# A nanobody against a Pseudonocardia MerR regulator

The starting design was a nanobody (VHH) modelled against a largely helical surface of a MerR DNA-binding transcriptional regulator from Pseudonocardia. Every structure and binding outcome here was computed, and none was measured.

Target sequence, possibly a single domain: MSDDGSVSIGQAAARSGVSAKAIRLYEARGLLPTTARTATGHRVFDAGDLEVLNFITRAKSAGLRLSEIKTVLEIQRAGRAPCGHVLGLLDDRVAEIDSTMRSLSTLRQRIIELRDRTDRGLEQSGLCSILSAADPSDGLDDDGRAR

Starting nanobody: QVQLVESGGGLVQAGGSLRLSCAASGNIFNIDEMGWYRQTPGSQRELVATIGEGLKASAGNTNYVDSVKGRFTISGDNAKNTVYLQMSSLKPEDTAVYYCNLLFFDIFGSKPQDYWGQGTQVTVSS

Numbering is sequential along each chain, not an antibody scheme.

In CDR1, Phe29 and Asn30 lay by the target's Gly63, while Asp32 and Glu33 paired with its Lys60 and Arg29. Glu53 in CDR2 hydrogen-bonded to the target's Leu66 and Ser67. CDR3 covered the target's Val18 to Leu25 and Thr57 to Ser61, with framework Tyr37 also reaching Lys21.

Each round mutated the best design so far, called the reference. Mutated residues are always the nanobody's, and their contact partners the target's.

## Round 1

The first round combined p.Glu33Asn, p.Ile107Leu and p.Ser110Phe. Glu33 had rested on Leu25 and paired with Arg29; in CDR3, Ile107 had grazed the Lys60 region and Ser110 had hydrogen-bonded to Ser61.

Predicted binding was much weaker, and the start remained the reference. No reliable pose emerged, so lost charge and added bulk could not be separated as causes.

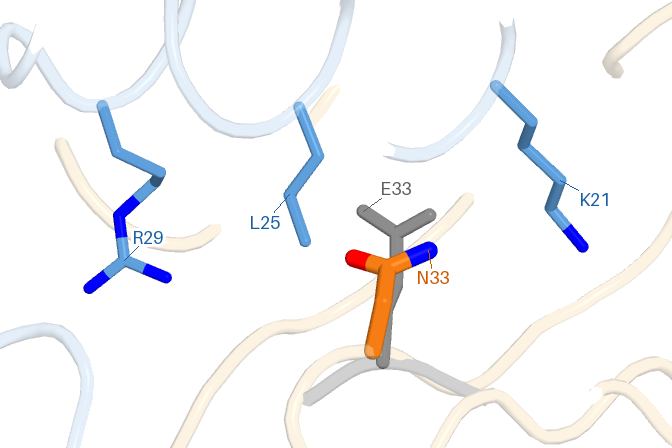
The p.Glu33Asn site near target Lys21, Leu25 and Arg29, with the old side chain gray, the new one orange and the target's residues blue. Throughout, dashed lines are the polar contacts of just the one model drawn; the description keeps to bonds found in a majority of the models.

## Round 2

Next came p.Asn30Gln and, in CDR2, p.Gly52Tyr. Asn30 had hydrogen-bonded to the Gly63 backbone, and Gly52 had hardly reached Arg29.

The pair was superior by the score and became the reference. Gln30 kept the backbone bond and added one to Lys60, while Tyr52 lay against Leu25, Arg29 and Leu66. Either the longer amide or the ring covering exposed leucines could have helped.

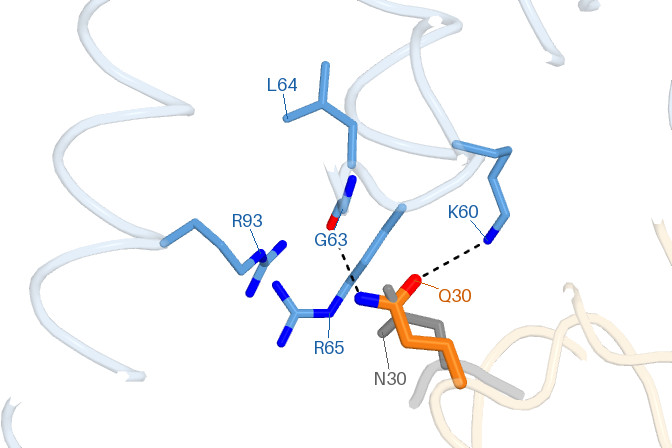
The p.Asn30Gln mutation with target Lys60, Gly63 and Arg93.

## Round 3

The mutation p.Phe105Ala removed a CDR3 ring that had rested on Thr57, Lys60 and Ser61.

Predicted binding weakened, and the reference stood. Ala105 only brushed Lys60, and the Gln30–Lys60 and Ser110–Ser61 hydrogen bonds disappeared. A methyl group was probably too small to cover this helical face, and new CDR3 contacts around Ser16 to Ser19 did not compensate.

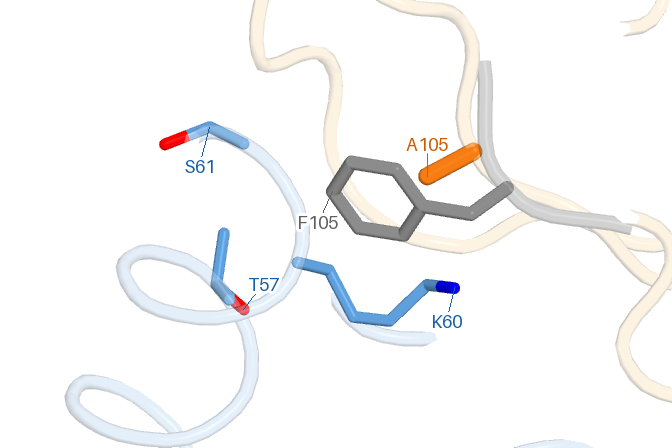
The p.Phe105Ala mutation beside target Thr57, Lys60 and Ser61.

## Round 4

Here p.Glu53Gln, p.Phe105Glu and p.Asp114Tyr went in together. Glu53 had bonded to Leu66 and Ser67, Phe105 had covered Thr57, Lys60 and Ser61, and Asp114 in CDR3 had leaned on Lys21.

The variant was far inferior by the score and was dropped. It had no dependable pose; disturbing several contact sites at once may have been too much.

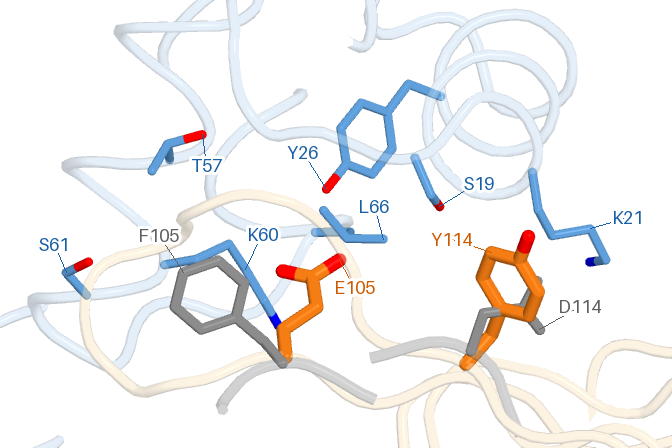
The p.Phe105Glu and p.Asp114Tyr mutations laid onto the earlier pose, near target Lys21, Thr57, Lys60 and Ser61.

## Round 5

With p.Phe105Gln came p.Ile107Tyr. Phe105 had spanned Thr57, Lys60 and Ser61, and Ile107 had sat against Ser61.

Predicted binding was essentially unchanged, so the reference stayed. Gln105 kept contact with Lys60, Tyr107 found no steady partner, and Gln30 switched its hydrogen bonds to Arg93 and the Leu64 backbone. That rearrangement may have offset losing the ring at 105.

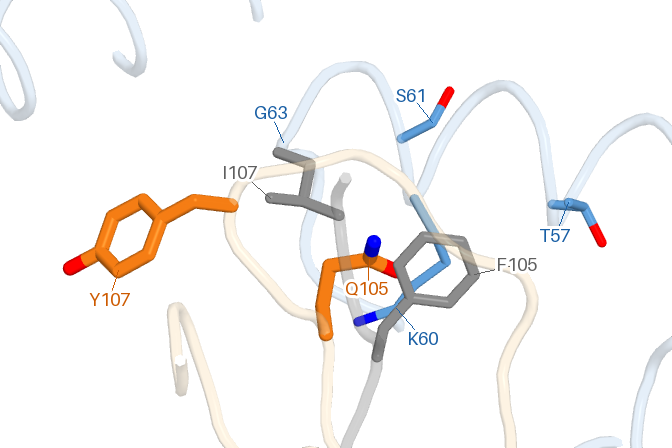
The p.Phe105Gln and p.Ile107Tyr mutations with target Thr57, Lys60, Ser61 and Gly63.

## Round 6

This round joined p.Phe29Tyr to p.Gly54Asp and p.Lys56Glu in CDR2. None of the old residues had a steady target contact in the reference.

Predicted binding was stronger, and all three were carried forward. Tyr29 lay against Arg93 and hydrogen-bonded to it, while Asp54 and Glu56 made no lasting contact. The hydroxyl may have helped, as may negative charge facing a basic surface.

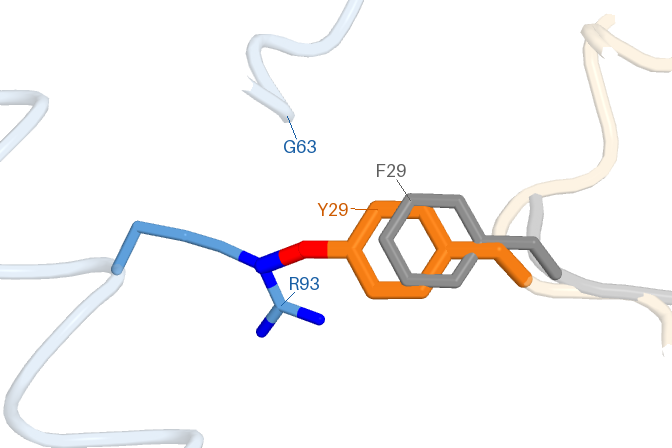
The p.Phe29Tyr mutation near target Gly63 and Arg93.

## Round 7

The mutations were p.Tyr52Glu and, in CDR3, p.Lys111Phe and p.Pro112Phe. Tyr52 had covered Leu25, Arg29 and Leu66, Lys111 had skimmed Gly17, and Pro112 had rested on Val18 and Ala22.

The combination proved much inferior by the score and was discarded. Glu52 formed a salt bridge with Arg29 but left both leucines. Phe111 had no steady partner, while Phe112 kept the proline's contacts and added Tyr26. Uncovering the leucines was a plausible cost, though no mutation was isolated.

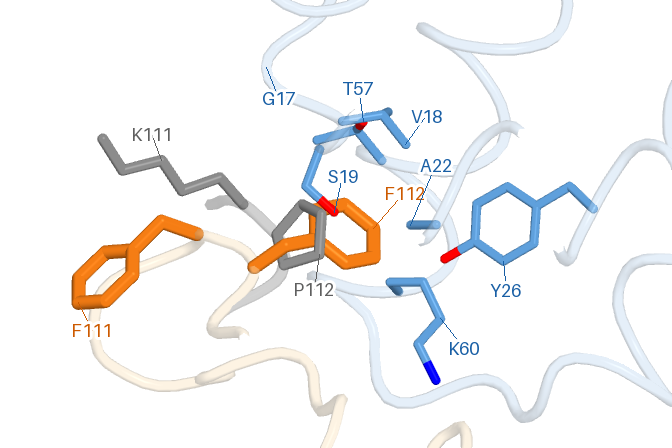
The p.Pro112Phe and p.Lys111Phe mutations with target Gly17, Val18, Ala22 and Tyr26.

## Round 8

On its own, p.Glu33Val replaced a glutamate that now paired with Lys21 and touched Leu25.

Predicted binding fell sharply, leaving the reference in place. Val33 still touched Leu25, but the Tyr37–Lys21 hydrogen bond and some CDR3 packing were lost, even as Asp114 took up a salt bridge with Lys21. A short, branched, neutral residue apparently suited this spot between basic side chains poorly.

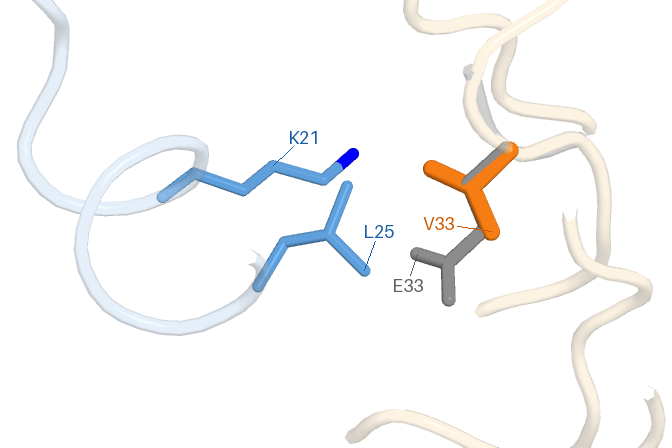
The p.Glu33Val mutation beside target Lys21 and Leu25.

## Round 9

The reversion p.Tyr52Gly took away the ring lying on Leu25, Arg29 and Leu66.

It was inferior by the score and was not kept. Gly52 scarcely met Arg29, and Glu33 lost its salt bridge to Lys21, although Asp54 gained one to Arg65. This isolated a contribution from Tyr52, probably through burial of nonpolar surface.

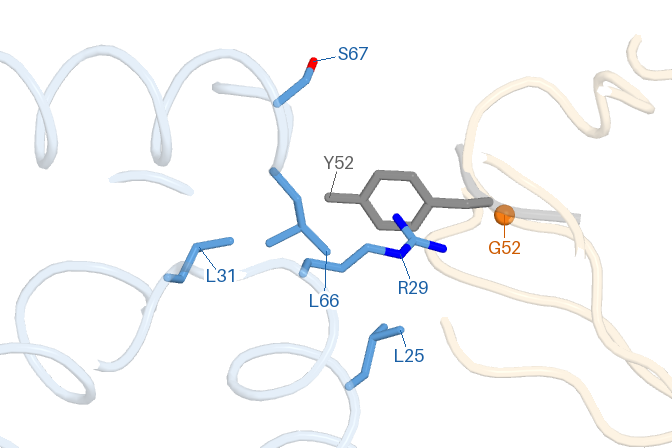
The p.Tyr52Gly mutation with target Leu25, Arg29 and Leu66.

## Round 10

Here p.Tyr52Gly was combined with p.Tyr29Phe and p.Asp54Gly. Tyr52 had covered the leucines and Arg29, Tyr29 had bonded to Arg93, and Asp54 had lacked a steady partner.

Predicted binding was far weaker, and the reference held. Gly52 again left the leucines, and Phe29 touched Gly63 and Arg93 without a hydrogen bond. The drop exceeded that of round 9, suggesting that Tyr29, Asp54 or both also contributed.

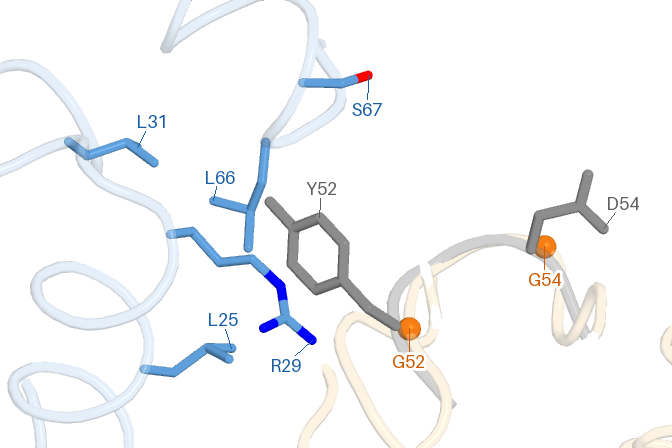
The p.Tyr52Gly and p.Asp54Gly mutations near target Leu25, Arg29, Leu66 and Ser67.

## Round 11

The mutation p.Glu53Asp shortened the acid that hydrogen-bonded to Ser67 and to the backbone of Leu66 and Ser67.

By the score it was far inferior, and Glu53 was retained. Asp53 kept those bonds and lay against Arg65 and Leu66, while Tyr52 lost Leu25. The shorter reach may have displaced CDR2, but the contacts hardly explained so large a loss.

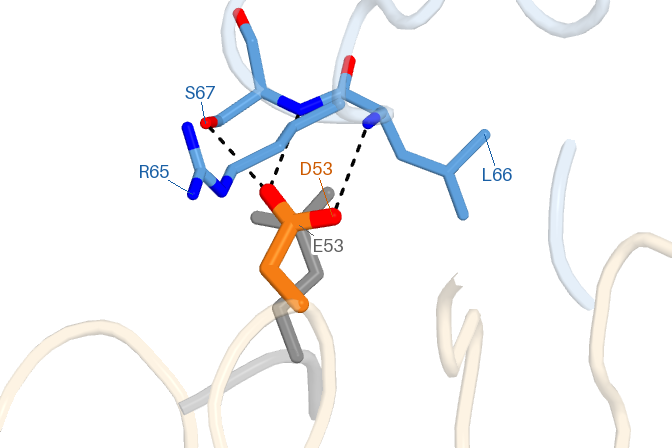
The p.Glu53Asp mutation with target Arg65, Leu66 and Ser67.

## Round 12

This round paired p.Glu33Thr with p.Phe105Leu. Glu33 had engaged Lys21 and Leu25, and Phe105 had lain on Thr57, Lys60 and Ser61.

Much weaker predicted binding left the reference unchanged. Thr33 kept only Leu25, Leu105 just grazed Lys60, and Leu103 and Pro112 lost packing. The pattern resembled round 8, so losing Glu33 may have sufficed, though Leu105 could have added to it.

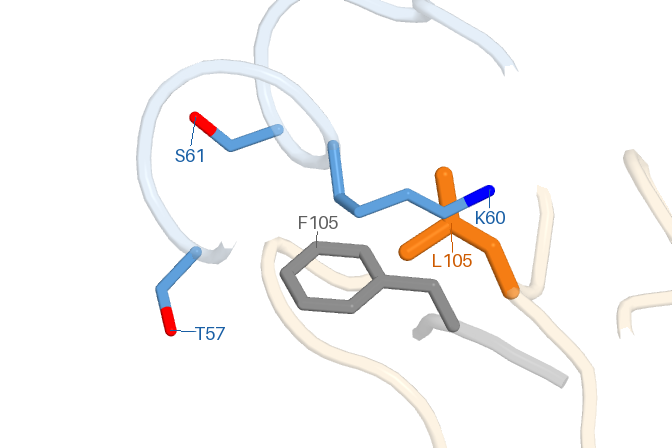
The p.Phe105Leu mutation beside target Thr57, Lys60 and Ser61.

## Round 13

CDR3 received p.Asn101Arg, p.Lys111Arg and p.Asp114Lys. Asn101 had hydrogen-bonded to Lys21, Asp114 had rested against that lysine, and Lys111 had brushed Gly17.

The variant was far inferior by the score and was set aside. It could not be placed with confidence; long, positive side chains near Lys21 would plausibly crowd and repel it.

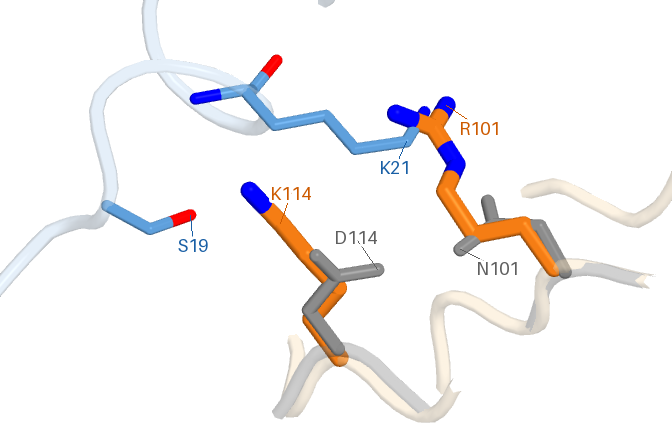
The p.Asn101Arg and p.Asp114Lys mutations laid onto the earlier pose, near target Ser19 and Lys21.

## Round 14

The mutation p.Ser110His enlarged a residue that was now only lightly touching Thr57 and Ser61.

Predicted binding stayed about level, and Ser110 was kept. His110 hydrogen-bonded to Ser61, and Ile107 settled against that serine too. Such a bond may do little more than replace one to water.

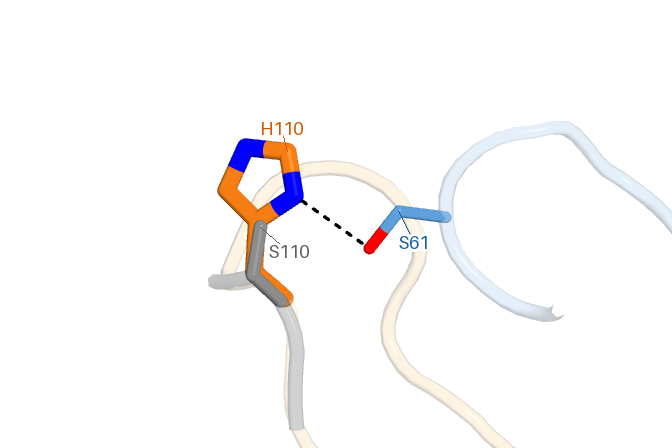
The p.Ser110His mutation with target Ser61.

## Round 15

With p.Pro112Trp, an indole replaced the proline resting on Val18 and Ala22.

Predicted binding grew stronger, making this the reference. Trp112 kept those contacts, reached Tyr26, Lys60 and Leu66, and hydrogen-bonded to Tyr26. Glu33 and Tyr37 lost their bonds to Lys21, which paired with Asp114 instead. The indole probably filled space between the helices. Phe112 had also reached Tyr26 in round 7, so that loss may have come from its companion mutations.

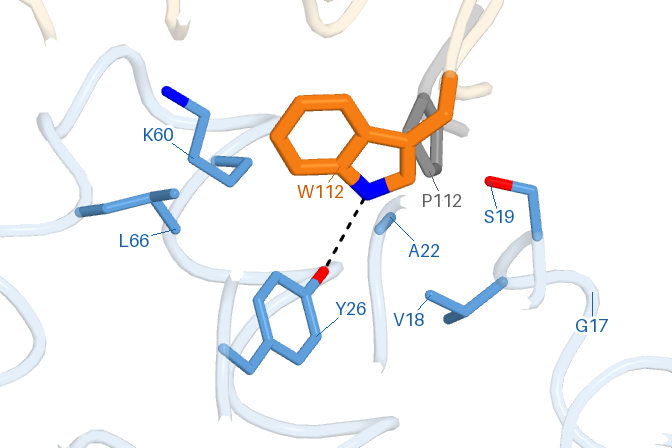
The p.Pro112Trp mutation among target Val18, Ala22, Tyr26, Lys60 and Leu66.

## What this target wants from a binder

The best design came from round 15 and carried p.Phe29Tyr, p.Asn30Gln, p.Gly52Tyr, p.Gly54Asp, p.Lys56Glu and p.Pro112Trp. It was far superior to the start by the score, with a confidently predicted interface.

Final nanobody: QVQLVESGGGLVQAGGSLRLSCAASGNIYQIDEMGWYRQTPGSQRELVATIYEDLEASAGNTNYVDSVKGRFTISGDNAKNTVYLQMSSLKPEDTAVYYCNLLFFDIFGSKWQDYWGQGTQVTVSS

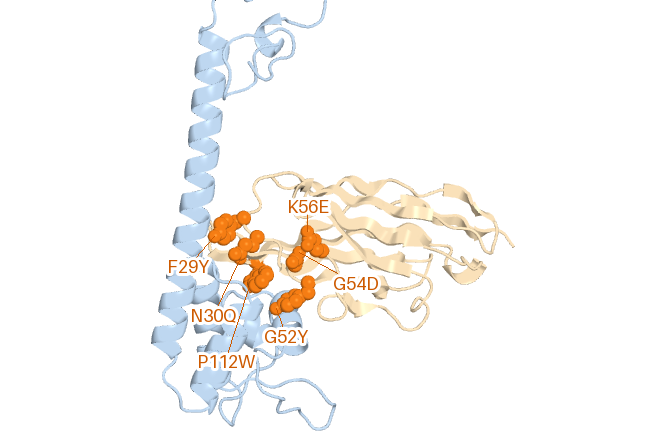
The final complex, with the target pale blue, the nanobody pale orange and side chains differing from the start as orange spheres.

The predictions favored aromatic side chains on the target's nonpolar patches: Tyr52 over Leu25 and Leu66, and Trp112 between Val18, Ala22, Tyr26 and Lys60. Phe105 suited the Thr57 to Ser61 face, although glutamine was tolerated alongside Tyr107.

Around these rings they favored acids and hydrogen-bonding groups. Glutamate was preferred at 53, against the Leu66 and Ser67 backbone, and at 33, even though its salt bridge came and went. Asp32 met Lys60, and Asn101 and Asp114 met Lys21. Tyr29 at Arg93, Gln30 at Gly63, and the acids at 54 and 56 arrived in favorable combinations but were never tested singly. Position 110 accepted serine or histidine.

The predictions argued against stripping the side chain at 52 or 105, shortening Glu53, or giving position 33 a short neutral residue. They also disfavored positive charge near Lys21, though that evidence came only from combined mutations.